# A minibinder at the strand edge of LptA

We started from an 89-residue minibinder, mostly helical, that sat with a short strand paired along a strand of its target and a helix lying across the neighbouring surface. The target was LptA, a lipopolysaccharide export protein from Chromatiaceae.

Target sequence: MSRPLRLLALLLLFGWNPANALDDDPQQPMYIEADDVEVREAEGTSIYVGNVEVTQGSMRLHADHMTVYHREDRRPRQIIAIGTPARFRQLLEDDQGEVRAFARRMEFDTDRDELVLIDEAVLIQGEDRVASERIVYDRAREHFRAGGSGRVRITITPEEES

Starting binder: DLEELARDFDAVLDDDDLSDEELRRRLEELRERFDRIMRENAGPDGVYRFRGADSTSRARAFLRLYTDLGYAIVRGIRAYRARRRARAQ

In silico complex, binder last:
């Protein structure tokens, strides 16, 4: 059972605000690189193809293809990343380690601060691993929900003493 | 020039002496400058294209400005409110 999952549940139960526990990553500039970039201003869309890398604070995303839908003020509203697999990682607060995620498709909703992992989805938090057709990761609360049309598989690695 | 605009953007973000209203105004001015560059340099279909190493510096500046000005405006407002609360204490 991963330590970050238990700590986040405790924080929510005792009224801590995840925004006040501050992961500054969503407030940091987002840097996006790719082999080919196309920005469609009239549609509010940018398209990134080939070796796509995204950085925002401690957050890293790697994909083969990415589409960003922008608001009228050009801030990202939704991000769709596709890879073989697409890969995501981010440091957790308070030295709780990191979350890593893998899926053929990832969708990020900036209003909900949610990462949806789709198709061969895997989320690793600490030493715990969850695999499902679909996993929803709430970045602010550091919680996940798993489910979809397929089975959910959970592996909990017991901590060993040397 | 996109690279010059990106440098001006960094200078505004790094200037700790700006009041929150001045910060917002400067960021909005930068956004208007960026919008003009966009209109003057968009292709006939309104699409910007960047490929490989030939345009990496311009692409990086464009993407930074295209996506980051919105974040900077939001972050500036939050920083303004935090600074006001700290000074009131």
């Amino acid at each position: 059972m991963s330590r970050p999952l238990r700590l986040l549940a405790l924080l929510l139960l005792f009224g801590w605000n995840p925004a006040n526990a501050l992961d500054d990553d969503p407030q940091q500039p987002m840097y996006i690189e790719a082999d080919d970039v196309e920005v469609r201003e009239a549609e509010g869309t940018s398209i990134y193809v080939g070796n796509v890398e995204v950085t925002q604070g401690s957050m890293r995303l790697h994909a083969d293809h990415m589409t960003v839908y922008h608001r009228e003020d050009r801030r990202p509203r939704q991000i769709i990343a596709i890879g073989t697999p697409a890969r995501f990682r981010q440091l957790l607060e308070d030295d709780q380690g990191e979350v890593r995620a893998f899926a053929r498709r990832m969708e990020f909703d900036t209003d909900r601060d949610e990462l949806v992992l789709i198709d061969e989805a895997v989320l690793i938090q600490g030493e715990d691993r969850v695999a499902s057709e679909r996993i929803v990761y709430d970045r602010a609360r550091e919680h996940f929900r798993a489910g979809g049309s397929g089975r959910v598989r959970i592996t909990i690695t017991p901590e060993e003493e040397s | 020039d996109l690279e010059e605009l990106a440098r001006d953007f960094d200078a505004v973000l790094d200037d700790d002496d700006l009041s929150d209203e001045e910060l917002r105004r400067r960021l909005e001015e930068l956004r208007e400058r960026f919008d003009r560059i966009m209109r003057e340099n968009a292709g006939p279909d309104g699409v910007y294209r960047f490929r490989g190493a030939d345009s990496t510096s311009r692409a990086r500046a464009f993407l930074r400005l295209y996506t980051d000005l919105g974040y900077a405006i939001v972050r500036g407002i939050r920083a303004y409110r935090a600074r006001r609360r700290a000074r009131a204490q």

Every structure and binding outcome here came from computer prediction, with nothing measured at the bench.

Binder Y48, F50 and G52 made backbone hydrogen bonds with target V39, V37 and D35, respectively. From the binder's third helix, L63 rested against target V37 and Y48, while Y66 reached target V39, E41, H70 and R74. Salt bridges joined binder D35, R49 and R60 to target R74, E38 and E33. Each mutant was built on, and compared with, the best design so far, which we called the reference.

## 1. R49→H

Following R49→H, the complex showed impaired predicted binding. On the binder's strand, arginine had formed a salt bridge with target E38, despite the like charge of target R40 nearby. Histidine, shorter and mostly neutral, probably could not replace that bridge, though the mutant could not be placed reliably.

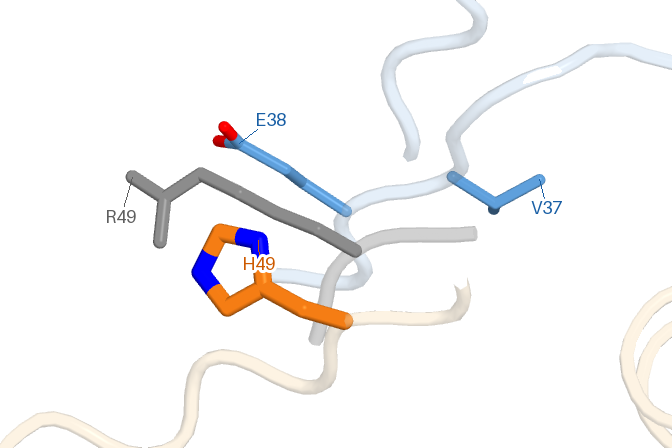
R49→H, with the old side chain in gray, the new one in orange, and target V37 and E38 in blue. The close-ups each come from a single predicted structure, whose polar contacts are dashed; only those that persist from model to model count as bonds in the text.

## 2. Y48→V

As for Y48→V, this binder was predicted to hold the target more tightly, and it became the reference. The strand residue kept its backbone hydrogen bond to target V39 but lost its side-chain packing there as the pose shifted. Valine's preference for strands may have helped, but the contacts alone did not explain the gain.

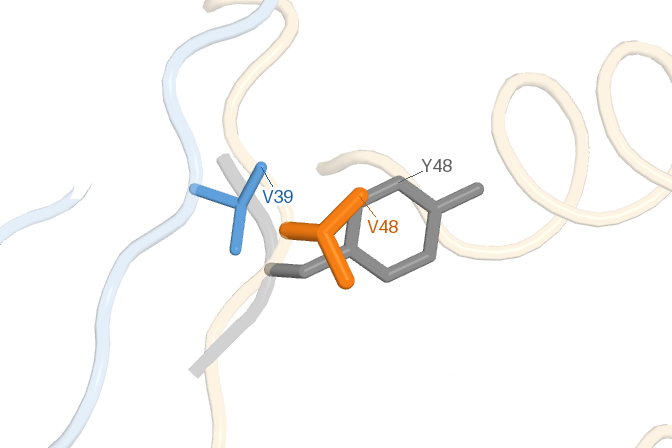
Y48→V beside target V39, with the old binder laid onto the new pose.

## 3. V47→Y

Benchmarked against the reference, the V47→Y mutant ranked lower for predicted binding. In the loop just before the binder's strand, valine had nestled against target E38 and R40. No dependable pose emerged, so we could only suspect that the ring fitted poorly between those long side chains.

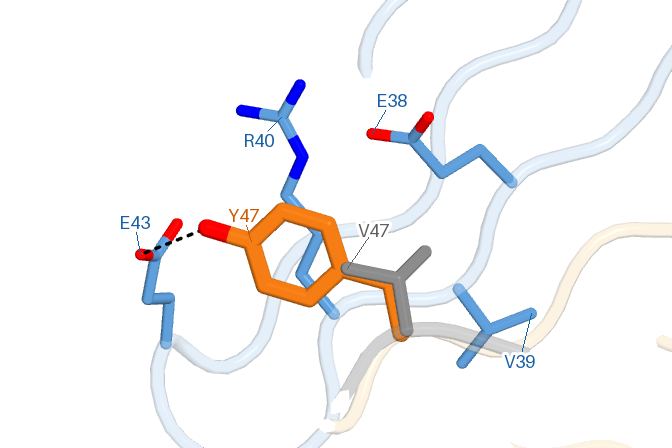
V47→Y with target E38, V39, R40 and E43.

## 4. V47→S

Incorporating V47→S was predicted to reduce affinity sharply, and left the binder's placement uncertain. Small, polar serine presumably offered little to the hydrocarbon stems of target E38 and R40. Together with the tyrosine result, this suggested a need for a compact nonpolar group, and V47 stayed.

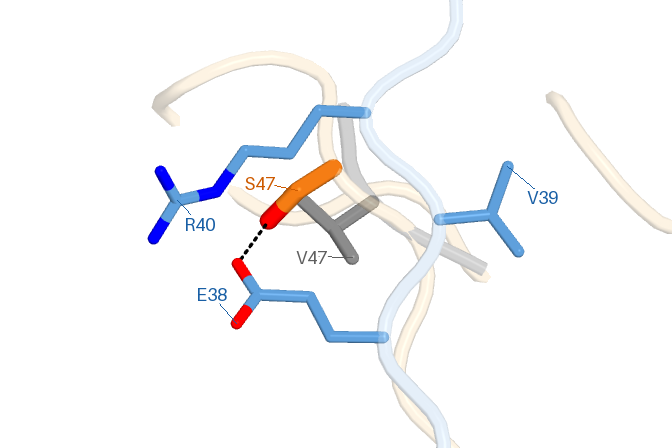
V47→S with target E38, V39 and R40.

## 5. R26→E, R51→P and Y66→P

Relative to the reference, R26→E, R51→P and Y66→P together seemed to strongly disfavor the modelled complex. Binder R26, in the second helix, had no lasting target contact. Loop residue R51 had touched target D36 and bridged to E38, while Y66 had met target V39, H70 and R74 and hydrogen-bonded to E41. Prolines would remove those side chains and could distort the third helix, but the pose was unreliable and no single change could be blamed.

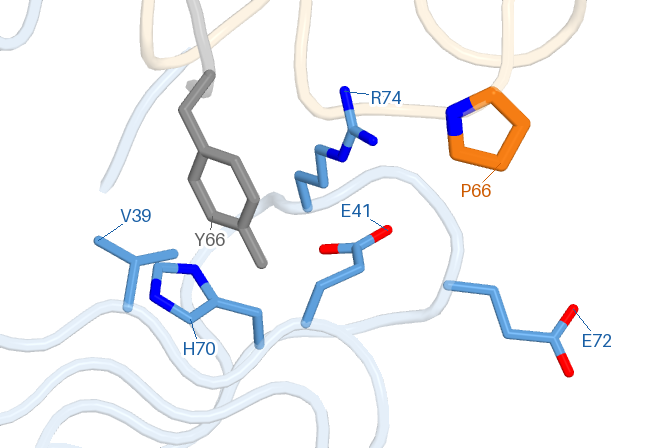
Y66→P laid onto the earlier pose, near target V39, E41, H70 and R74.

## 6. L63→F

The bottom line on L63→F was improved predicted binding, and we carried it forward. From the third helix, leucine had contacted target V37, whereas phenylalanine reached target M30, I32 and P76, probably filling that nonpolar patch better. The binder shifted, gaining a hydrogen bond from its S55 to the backbone of target D35, and contacts from T56 and R60 to target E33 and Y31. The losses included binder G52's backbone bond and binder D35's salt bridge.

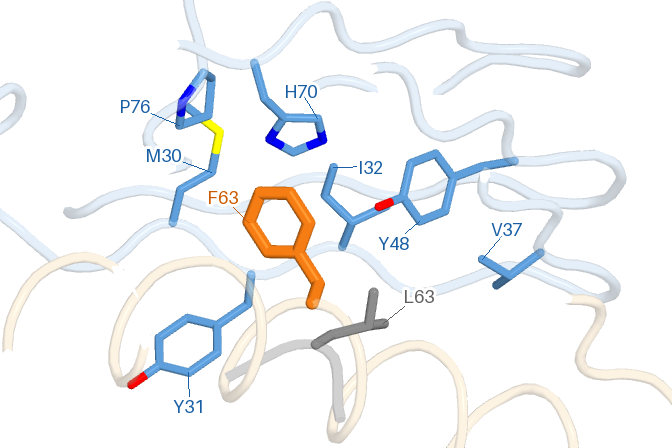
L63→F among target M30, I32, V37 and P76.

## 7. Y66→Q

Following Y66→Q, predicted binding was essentially unchanged, so tyrosine stayed. Its ring had lain against target E41, H70 and R74. In a shifted pose, glutamine kept contact with R74 and hydrogen-bonded to its backbone, while binder D35 regained its salt bridge. These polar contacts may have offset the lost ring.

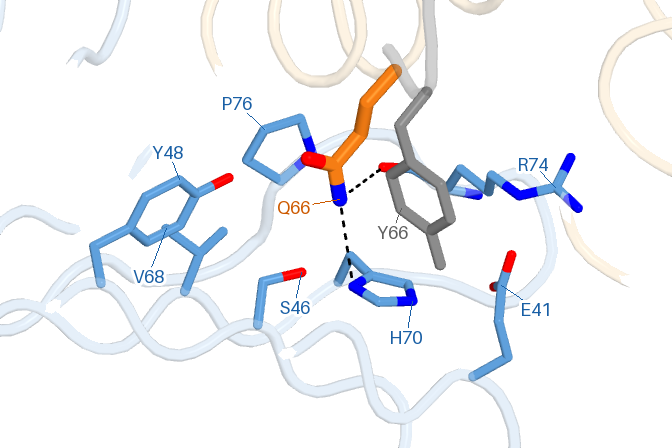
Y66→Q near target E41, H70, R74 and P76.

## 8. V48→F

Turning to V48→F, the mutant was predicted to bind much like the reference, and we kept valine. By now valine also leaned against target V39, and phenylalanine preserved both that contact and the backbone bond. A ring was therefore tolerated in this background, making bulk alone a doubtful explanation for tyrosine's earlier showing.

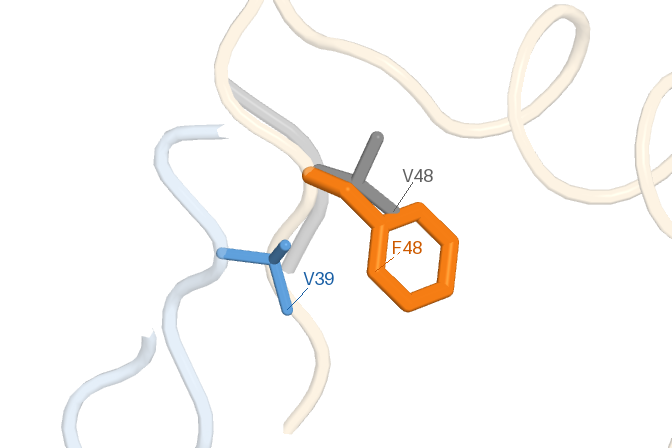
V48→F beside target V39, with the old binder laid onto the new pose.

## 9. R83→A

Set against the reference, the R83→A mutant ranked higher for predicted binding and replaced it. In the binder's fourth helix, arginine had only grazed target P29 and R75, and alanine just brushed target P26. The pose moved, and binder D35 and R51 gained salt bridges to target R74 and D36. Removing a positive charge near target R75 may have eased repulsion, though such faint contacts made thin evidence.

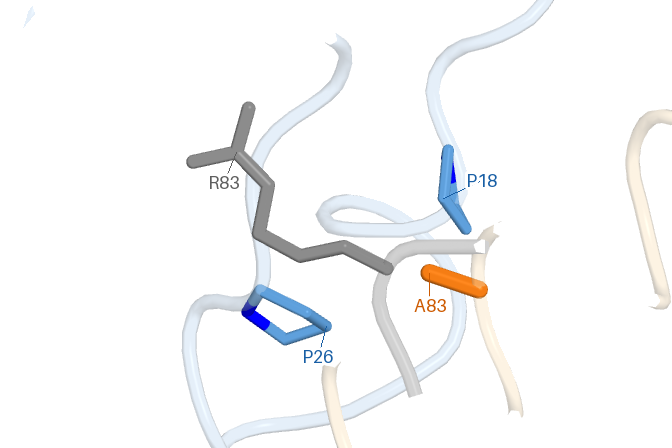
R83→A with target P18 and P26, the old binder laid onto the new pose.

## 10. V48→Y, R51→P and D68→F

Incorporating V48→Y, R51→P and D68→F greatly reduced the expected affinity, and no trustworthy pose remained. Binder V48 had paired with target V39, while R51 and the third helix's D68 had formed salt bridges with target D36 and R75. Losing those charges plausibly hurt, and tyrosine had already trailed valine at position 48, but the effects could not be separated.

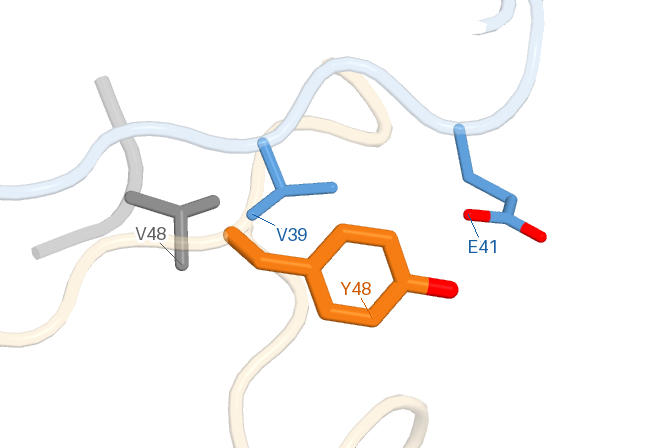
V48→Y with target V39 and E41.

## 11. T67→G

Relative to the reference, T67→G appeared to disfavor complex formation in the prediction. Threonine had sat against target P76, whereas glycine only skimmed target D73, R74 and R75. The binder moved, and its V48 lost side-chain contact with target V39. Glycine probably left a gap and may also have loosened the third helix.

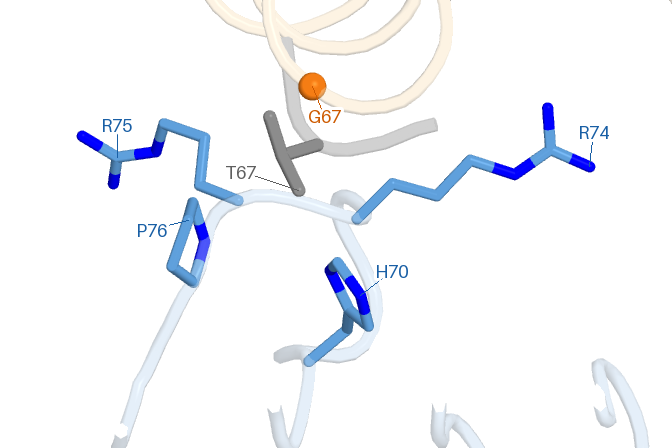
T67→G with target H70, R74, R75 and P76.

## 12. V48→A

The verdict on V48→A was much poorer predicted binding. The backbone bond to target V39 survived, but the side-chain contact went. Binder F50 and F63 also lost their packing with target V37 and V68, despite new contacts elsewhere. Since valine and phenylalanine both served, alanine was perhaps too small, or too poor a strand former, to support this edge.

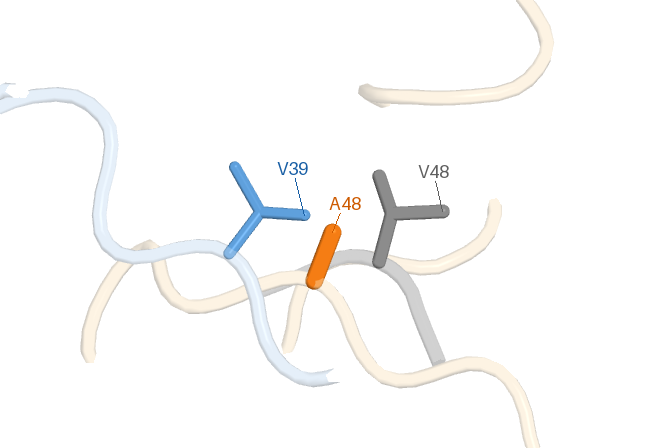
V48→A beside target V39.

## 13. F34→N

Following F34→N, the complex showed severely impaired predicted binding. Both residues made only glancing contact with target R74, so direct contacts did not explain it. Phenylalanine may have supported the binder's own core from the second helix, a role ill suited to polar asparagine. The pose did shift, and binder D68 lost its salt bridge to target R75.

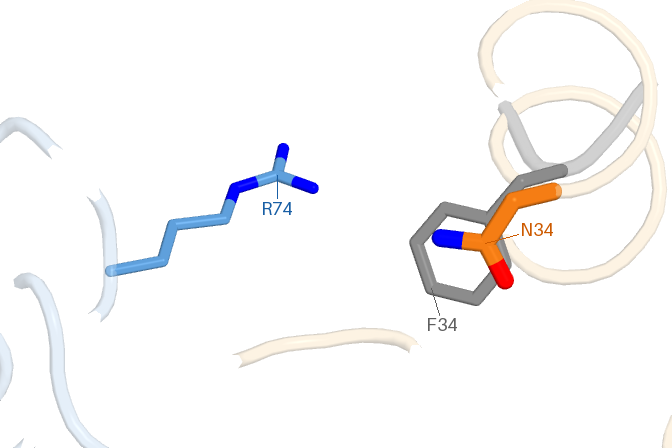
F34→N near target R74, with the old binder laid onto the new pose.

## 14. R49→E, R51→S and F63→Y

As for R49→E, R51→S and F63→Y, this mutant was predicted to bind far more loosely and could not be positioned with confidence. The arginines had paired with target E38 and D36, and F63 had lain among target M30, Y31, I32, V68 and P76. An acid facing an acid, a missing salt bridge or a hydroxyl in a greasy patch could each have contributed.

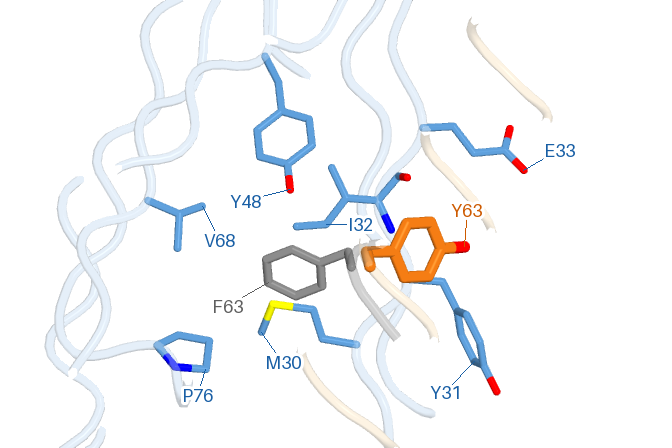
F63→Y among target M30, Y31, I32, V68 and P76.

## 15. S55→A, T56→P and R87→Q

Benchmarked against the reference, the mutant with S55→A, T56→P and R87→Q ranked higher for predicted binding, and all three changes were kept. Early in the third helix, S55 had hydrogen-bonded to the backbone of target A34 and D35, and T56 had rested on target E33. Their replacements touched that stretch only lightly. In the fourth helix, Q87 gave up arginine's contact with target Q28.

So the contacts did not account for the gain. Proline often suits a helix's first turn and may have steadied it, but no change was tested alone.

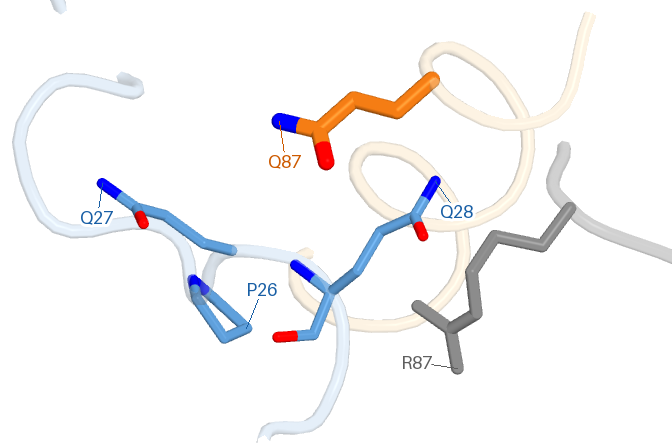
R87→Q with target P26, Q27 and Q28, the old binder laid onto the new pose.

## 16. D35→E

Incorporating D35→E in the binder's second helix left predicted affinity about the same, so aspartate stayed. Either acid formed the salt bridge with target R74, suggesting that length mattered little. As the pose adjusted, binder F63 gained contact with target Y31, and binder M38 lost contact with target V39.

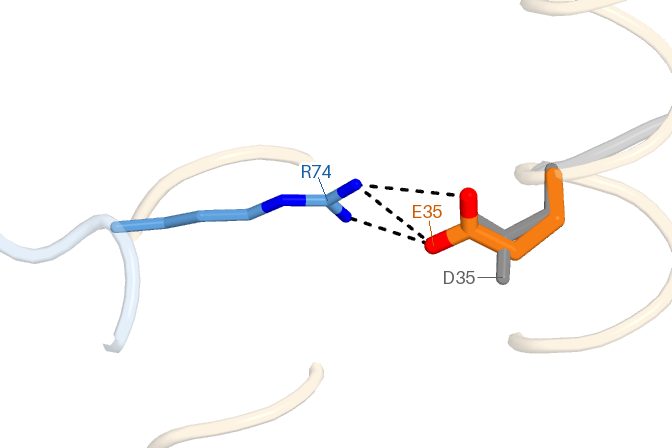
Binder D35→E beside target R74, with the old binder laid onto the new pose.

## 17. D35→N, R64→P and A83→V

Relative to the reference, D35→N, R64→P and A83→V seemed to heavily disfavor the computed complex, leaving no credible pose. Binder D35 had bridged to target R74, R64 had lain against target P29 and Y31 with a hydrogen bond to the latter, and A83 had no persistent contact. Proline in the middle of the third helix was a natural suspect, but the neutralized acid or the added valine may also have mattered.

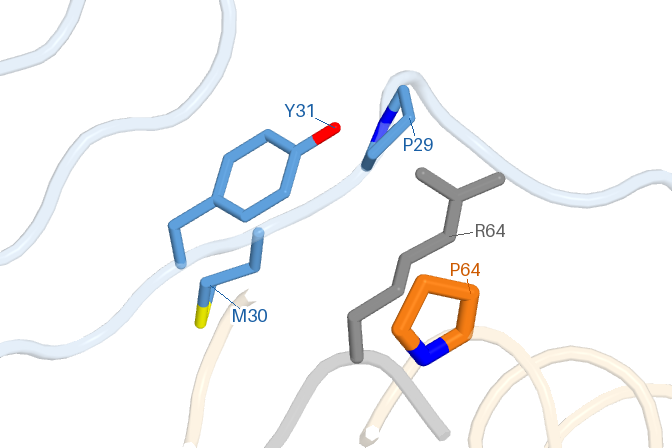
R64→P laid onto the earlier pose, near target P29, M30 and Y31.

## What this target wants from a binder

The best design was mutant 15, carrying Y48→V, S55→A, T56→P, L63→F, R83→A and R87→Q. It ranked far above the start for predicted binding, with a confidently modelled interface.

Final binder: DLEELARDFDAVLDDDDLSDEELRRRLEELRERFDRIMRENAGPDGVVRFRGADAPSRARAFFRLYTDLGYAIVRGIRAYRAARRAQAQ

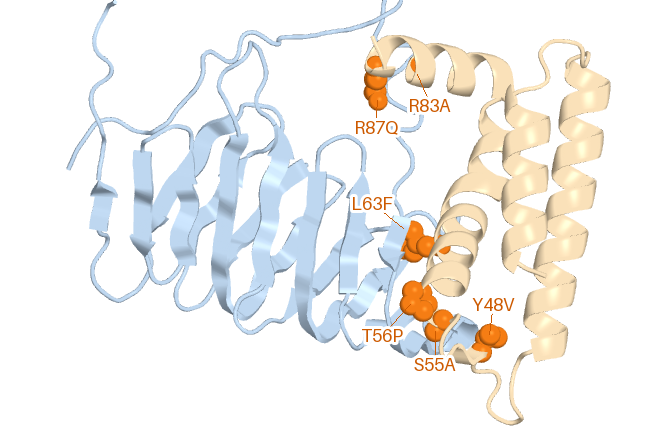
The whole final complex, with the target in pale blue, the binder in pale orange, and side chains that differ from the start as orange spheres.

First, the predictions favored strand pairing, with binder V48 and F50 bonded to the backbone of target V39 and V37. Position 48 did best with valine or phenylalanine, and position 47 with compact, nonpolar valine.

Second, they favored an intact third helix, with F63's nonpolar ring against target M30, I32, V68 and P76, and T67 beside that same proline. Binder position 66 accepted tyrosine or glutamine.

Third, the favored design matched the surrounding charges. Binder R49, R51 and R60 met target E38, D36 and E33, while acids at binder positions 35 and 68 met target R74 and R75, although only R49's charge was removed on its own. At binder position 83, alanine was preferred to arginine.

The predictions argued against serine or tyrosine at binder position 47, alanine or tyrosine at 48, histidine at 49, glycine at 67, and asparagine in place of F34, little as that residue touched the target. Prolines at 51, 64 and 66 appeared only in combinations that fared far worse, so the cautious reading was to avoid them there and reserve proline for the start of the helix.